# Designing a minibinder for a bacterial HTH gntR-type domain-containing protein

Target sequence: MNSNNTENKKILRASLAYEMLKTAIEKRQFQPGQQLVEVELCEWLDMSRTPIREALSRLRAEGLVEYYPARGYVVSTFSYEKFKQIYEAIEALEGMLAYLLAIDHSNPEFDGVREAVIAMERAAIEKNWDAWLVADTKYHTQMYNCCSNEYILRELEILSKPSQQVRIMITRTYIDKEQSTKEHRAVYDAIVEGDREKARTLAQKHYNRVRRDVLEFLRTYNI

Starting binder sequence: MDDFFDDLLKNAKKFLREAFNDLIDEEEDSEDDSSNEEEFEKLLEEVTDWVKKQMEKFLRRRR

This is the structural model for those sequences.
Amino acid sequence: MNSNNTENKKILRASLAYEMLKTAIEKRQFQPGQQLVEVELCEWLDMSRTPIREALSRLRAEGLVEYYPARGYVVSTFSYEKFKQIYEAIEALEGMLAYLLAIDHSNPEFDGVREAVIAMERAAIEKNWDAWLVADTKYHTQMYNCCSNEYILRELEILSKPSQQVRIMITRTYIDKEQSTKEHRAVYDAIVEGDREKARTLAQKHYNRVRRDVLEFLRTYNI
Amino acid sequence: MDDFFDDLLKNAKKFLREAFNDLIDEEEDSEDDSSNEEEFEKLLEEVTDWVKKQMEKFLRRRR
Repeated sequence: MNSNNTENKKILRASLAYEMLKTAIEKRQFQPGQQLVEVELCEWLDMSRTPIREALSRLRAEGLVEYYPARGYVVSTFSYEKFKQIYEAIEALEGMLAYLLAIDHSNPEFDGVREAVIAMERAAIEKNWDAWLVADTKYHTQMYNCCSNEYILRELEILSKPSQQVRIMITRTYIDKEQSTKEHRAVYDAIVEGDREKARTLAQKHYNRVRRDVLEFLRTYNI
Repeated sequence: MDDFFDDLLKNAKKFLREAFNDLIDEEEDSEDDSSNEEEFEKLLEEVTDWVKKQMEKFLRRRR
């Protein structure tokens, strides 16, 4: 019992450091390109170096920080060119994901996609944009859960993770969510109809529009 | 800043509940459920106070 409590508190510290640092990065309290100095983080979080280094290692694996031999840990930056290339790849893979789902959507978790579209439509009517973001997240998560191609899923997770928080911020503040709602409904309907080419084309058009809007946002605000 | 603090607490509480549920499932001792819940509530209070303290430190350094 006492040994388990001590070990649990050690695991807790590393996980709490991770959550605190991740949240600070997500909320732009640590800016892209900002150096994360271990001594300062230890002082801020009242922790030893071990849990801080473990947290930074997890953030690095997720692409939220980068490590440079001379500079140490740095909050990841997402250049216009890097974002452009990421979204080009996402557009292609999301199109194929929709194509495959139109071929076979028998996975019971596909009901979650329908529920998300309905929730998203309701949120848009009510202009409840927080609920809209929750529904949009569920839509994408459930689409991924239904993906029968593990290589597509793996690449989408890799491509999406480093930019996730910037994308969510831009979606919350800049993206036309009413248009996205119509686009998600259209993709869902094409999947249910079994029209694989229509599903792929509509998904790619949606991501093409999002890519253009994200890139315009990044250019306008010189990120 | 309220969003930052609220998100810190939300994420920490979610993590603690998941970790606590994993420990309860492994023990399989239902007669000590009230003791486990009391221990969890104490841990949750400690983490909440810690988060508040670190937030105050964070804000002071930015002033």

All structures and binding effects described here come from computational prediction, not from measurement.

## F4→H

Q: What happens when F4, in the binder's first helix, becomes histidine?

A: The mutation is predicted to weaken binding. Neither the starting design nor the mutant can be placed reliably on the target, so contacts offer no explanation. F4 stays.

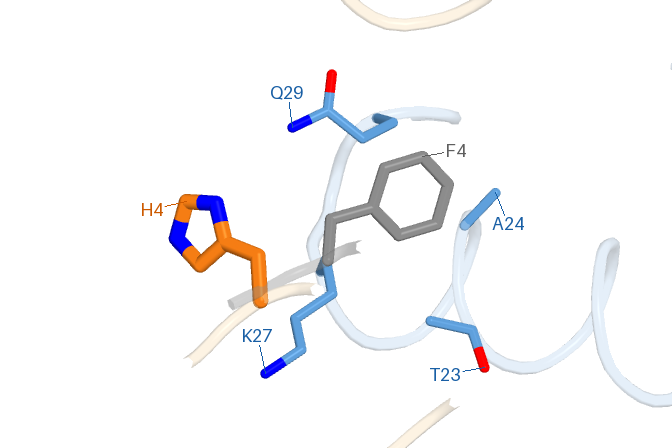
Binder F4→H near target T23, A24, K27 and Q29, with the old side chain gray, the new one orange and target residues blue, as in all close-ups. In every panel, a dashed line is a polar contact in that particular model; the text follows the consensus of the predictions, so the two can differ.

## D25→A

Q: Does removing a negative charge from the first helix with D25→A matter?

A: Predicted binding is about the same. The binder's position on the target is still uncertain, and D25 is kept.

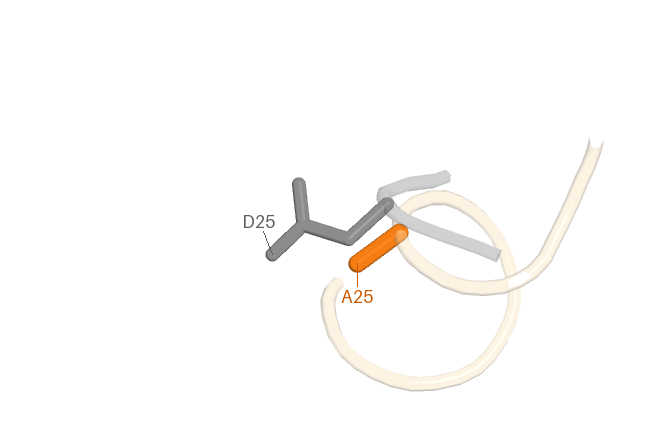
Binder D25→A, with the old binder laid onto the new pose and no target residue close enough to draw.

## F58→I

Q: How does F58→I, an aromatic-to-branched swap in the second helix, fare?

A: By the model, this mutant is less likely to bind. With no dependable complex before or after, the cause is unclear. The starting sequence remains the best design so far.

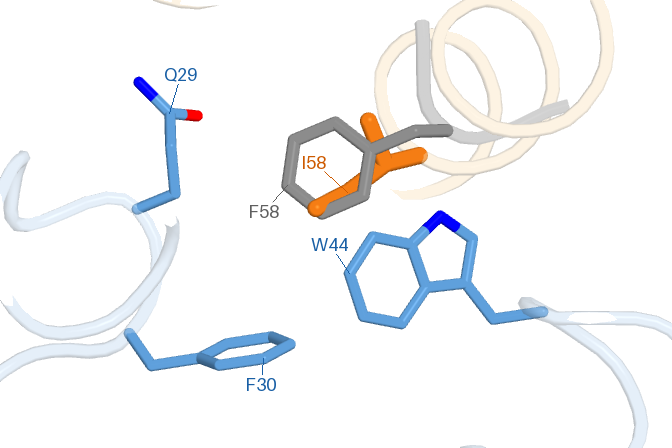
Binder F58→I near target Q29, F30 and W44.

## R61→M

Q: What does R61→M do, near the end of the second helix?

A: It is predicted to strengthen binding, and the mutant becomes the best design so far. The binder now has a credible pose, with M61 resting against target E43 and W44. Methionine is flexible like arginine but uncharged, which probably suits the tryptophan ring and the hydrocarbon part of the glutamate.

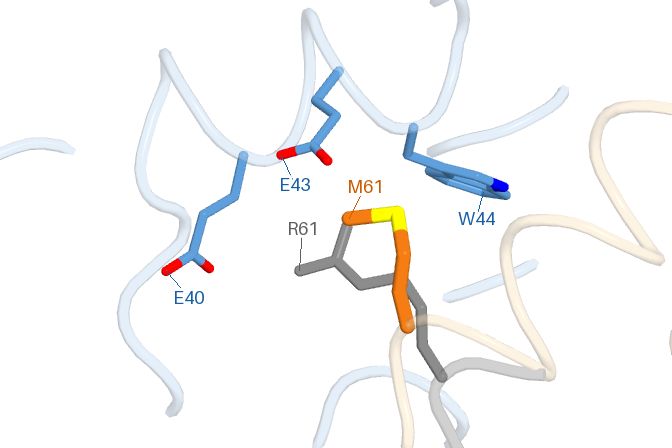
Binder R61→M near target E40, E43 and W44.

## E39→A

Q: Does E39→A, earlier in the second helix, make a difference?

A: The model sees essentially no change in binding. Neither side chain keeps up any contact with the target, which probably explains the indifference. E39 stays.

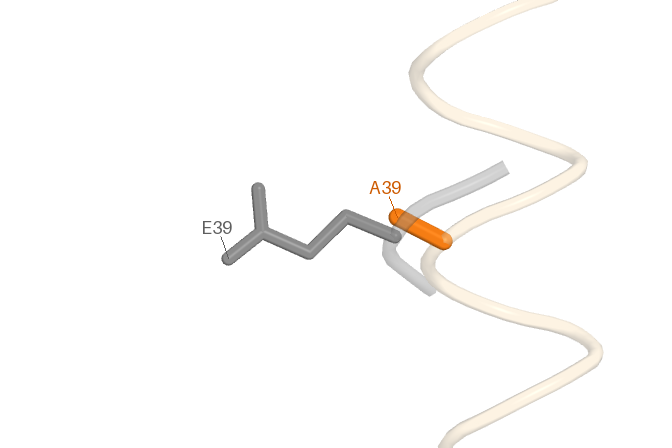
Binder E39→A, with no target residue close enough to draw.

## D3→N

Q: What about neutralizing D3 in the first helix with D3→N?

A: Predicted binding holds about level. D3 only grazes target K27, and asparagine has no lasting contact, so that encounter seems to contribute little. D3 is retained.

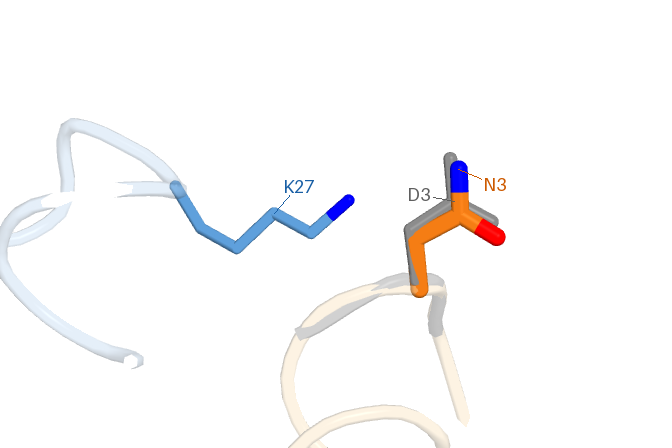
Binder D3→N near target K27.

## F4→W

Q: How does the larger ring of F4→W affect the binder?

A: It leaves predicted binding much as it was. In the best design so far, F4 lies against target T23, A24, K27, Q29 and W44. Tryptophan keeps these contacts except the one with W44. Either large hydrophobic ring apparently covers this patch adequately, and F4 stays.

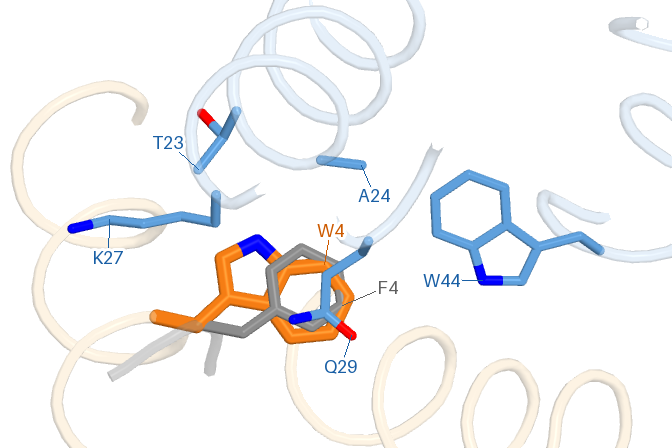
Binder F4→W near target T23, A24, K27, Q29 and W44.

## L8→F, Q54→E, F58→I and R62→E

Q: What follows when L8→F in the first helix is combined with Q54→E, F58→I and R62→E in the second?

A: The mutant is far less likely to bind, by the model, and is dropped. It no longer settles into a reliable pose, and every replaced residue had touched the target. Binder L8 met target M20 and T23, while Q54 made a backbone hydrogen bond with W44 and leaned on L45. Binder F58 sat against Q29, F30 and W44, and R62 hydrogen-bonded to Q29.

The new glutamates might be repelled by the target's acidic stretch around E43 and D46, and F58→I was unfavorable alone in the starting design. Still, no single mutation can be blamed here.

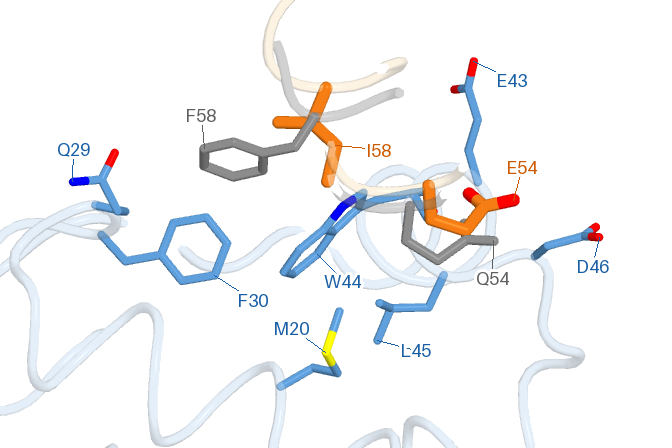
Binder F58→I and Q54→E, with the mutant laid onto the earlier design's pose, near target M20, Q29, F30 and E43 to D46.

## Q54→N

Q: Does shortening Q54 by one carbon, with Q54→N, change anything?

A: It is predicted to weaken binding sharply. Glutamine reached target W44 and L45, whereas with asparagine the whole pose becomes uncertain. Both carry an amide, so reach is the likely difference. Q54 is kept.

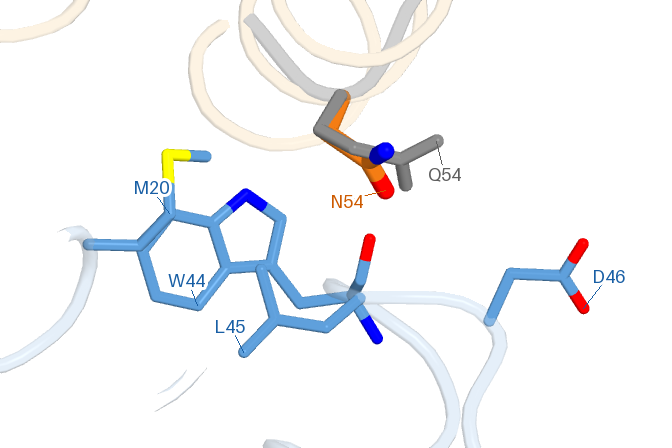
Binder Q54→N near target M20, W44, L45 and D46.

## F58→Y

Q: What does adding a hydroxyl through F58→Y do?

A: Binding is predicted to stay roughly unchanged. Tyrosine still lies against target Q29 and W44 and adds hydrogen bonds to Q29, including its backbone, but loses phenylalanine's contact with F30. The gain and loss may cancel, a reminder that extra hydrogen bonds need not improve a design. F58 stays.

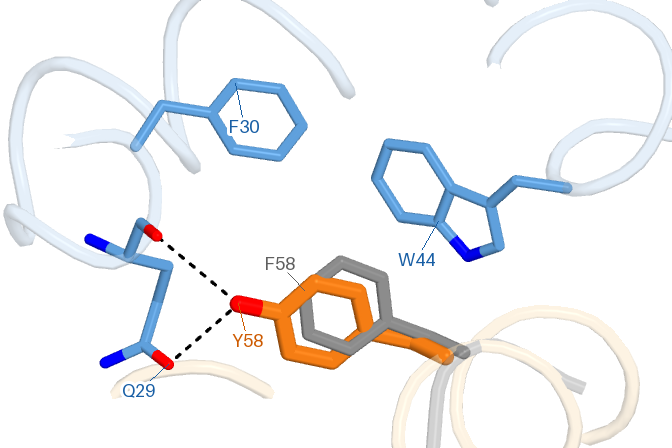
Binder F58→Y near target Q29, F30 and W44.

## Q54→R

Q: How does a longer, positive side chain fare, in Q54→R?

A: This mutation is predicted to strengthen binding greatly, giving a new best design so far. Arginine preserves glutamine's backbone hydrogen bond with target W44 and its contact with L45. It also packs against M20 and W44 and makes a further hydrogen bond to the W44 backbone. Nearby, binder K57 trades a hydrogen bond to the backbone of target E43 for a salt bridge with that residue, and binder M61 reaches target E40.

Arginine plausibly fits because its long stem can lie along hydrophobic residues while its tip donates hydrogen bonds in an acidic neighborhood.

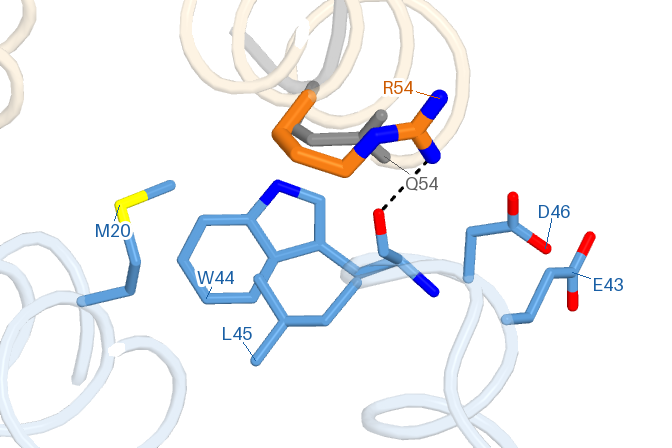
Binder Q54→R near target M20, E43, W44, L45 and D46.

## M61→F

Q: What happens when M61→F puts a ring near the end of the second helix?

A: The model makes the mutant much less likely to bind. Methionine touched target E40, E43 and W44, but phenylalanine keeps only E40. Binder F4 also loses target W44, and binder K57 loses its salt bridge with E43. A rigid ring probably cannot follow this surface as methionine does, so M61 remains.

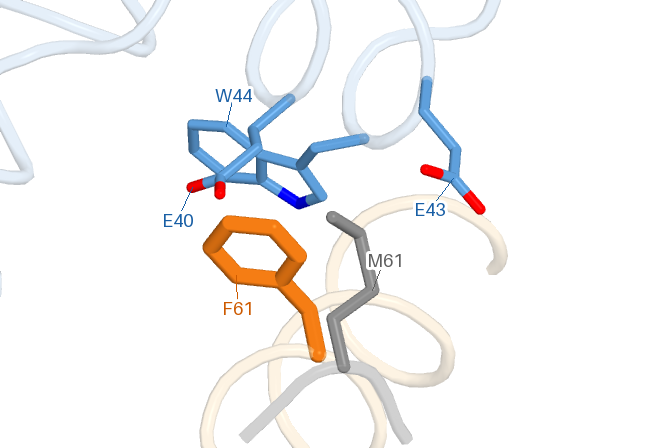
Binder M61→F near target E40, E43 and W44.

## F4→N

Q: What is the effect of a small polar residue in the first helix, with F4→N?

A: A large drop in binding is predicted. The ring that covered target T23, A24, K27, Q29 and W44 is gone, and no trustworthy pose remains. Together with the histidine and tryptophan results, this suggests the position needs hydrophobic bulk. F4 is kept.

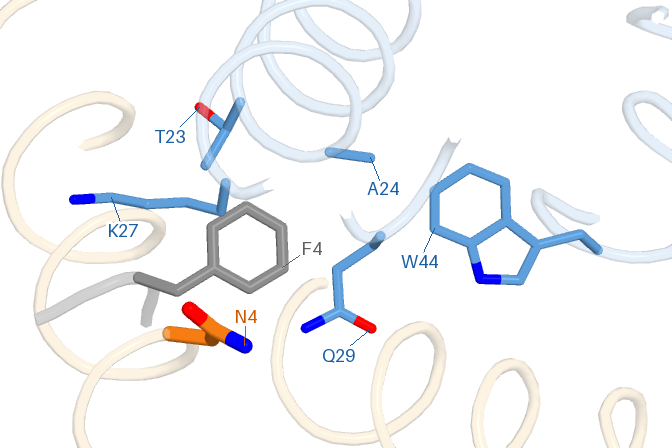
Binder F4→N near target T23, A24, K27, Q29 and W44.

## F15→M

Q: How does F15→M, midway along the first helix, turn out?

A: The mutant is more likely to bind, by the model, and becomes the best design so far. Both side chains touch target L12, S15, L16 and E19, so the contacts alone do not explain the gain. Flexible methionine may simply fit this helical surface more comfortably.

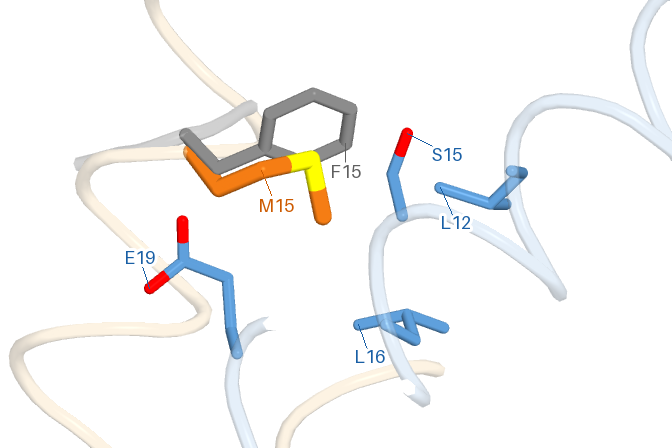
Binder F15→M near target L12, S15, L16 and E19.

## M1→R, L8→M, A12→V and A19→L

Q: What comes of M1→R at the binder's tip, together with L8→M, A12→V and A19→L along the first helix?

A: The combination is predicted to strengthen binding, and the whole set is carried forward. Binder L19 lies against target I11 and L12, where alanine had no lasting contact. Binder V12 brushes target E19 and M20 as well as the L16 that alanine grazed. M8 keeps leucine's contacts with target M20 and T23, while R1 gives up methionine's contact with Q29.

Elsewhere, binder N11, L23 and R54 gain contacts with target E19, N8 and D46, respectively. Binder F4 loses target W44, and R62 loses a hydrogen bond to Q29. Broader hydrophobic coverage of the target helix may account for the gain, but no mutation can be credited individually.

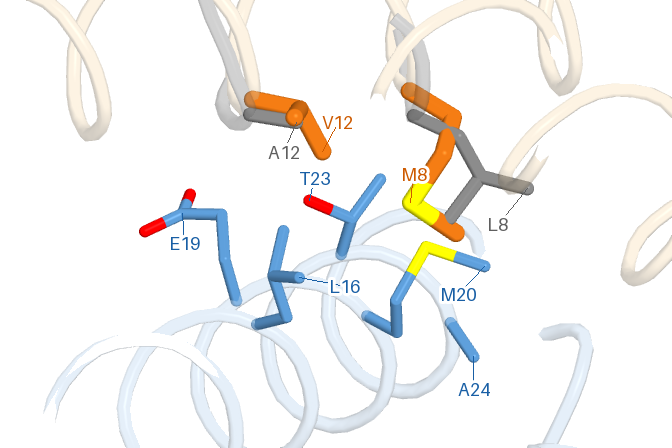
Binder L8→M and A12→V near target L16, E19, M20, T23 and A24.

## R54→Y

Q: What does R54→Y do in the second helix?

A: The model expects it to weaken binding. Tyrosine still touches target W44, L45 and D46, keeps a backbone hydrogen bond with W44 and adds a hydrogen bond to D46. However, it loses arginine's contact with M20 and the further bond to the W44 backbone.

Binder K57 falls back from packing and a salt bridge with target E43 to a hydrogen bond with its backbone, and binder M61 loses target E40. New contacts from binder F20 to target M1 and binder M55 to target M20 apparently do not compensate. A stiff, neutral ring seems a poorer match than arginine, so R54 stays.

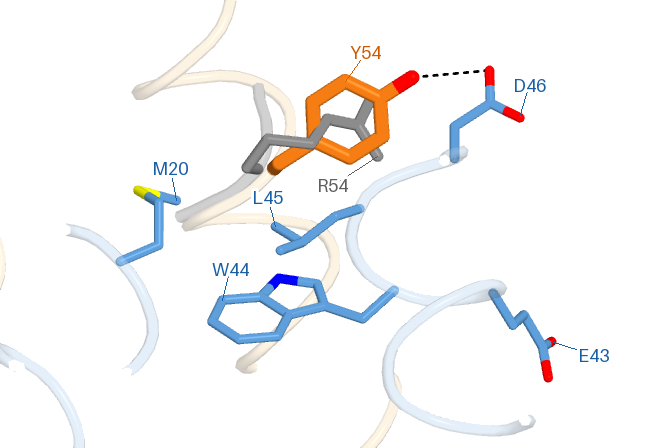
Binder R54→Y near target M20, E43, W44, L45 and D46.

## The resulting design

The best design overall carries M1→R, L8→M, A12→V, F15→M, A19→L, Q54→R and R61→M. By the model, it is far more likely to bind than the starting design, and its interface is predicted with confidence.

Final binder sequence: RDDFFDDMLKNVKKMLRELFNDLIDEEEDSEDDSSNEEEFEKLLEEVTDWVKKRMEKFLRMRR

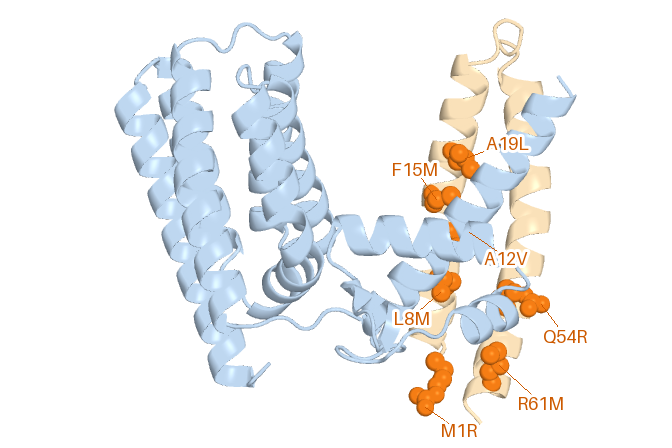
The whole final complex, with the target pale blue, the binder pale orange and side chains that differ from the start as orange spheres.

## What this target wants

The predictions favor two binder helices that present mostly hydrophobic side chains, supported by polar contacts. The first follows the target helix from N8 to K27. It does best with a large hydrophobic ring, F or W, at position 4 and with methionine over phenylalanine at 15. Binder M8, L19 and L23 extend the packing, D7 forms a salt bridge with target K27, and N11 hydrogen-bonds to target T23, though none of these was tested alone.

The second helix gathers around target W44. Here the predictions favor long, positive arginine at 54, aromatic F or Y at 58 and flexible, uncharged methionine at 61. Binder W50 and V51 add packing around target M20, K57 pairs with target E43, and R62 hydrogen-bonds to the backbone of target Q29.

The model disfavors histidine or asparagine at binder position 4, asparagine or tyrosine in place of arginine at 54, and arginine or phenylalanine at 61. Isoleucine at 58 also looks unfavorable, on less certain structural evidence. Removing the negative charge at 3, 25 or 39 offers no predicted benefit.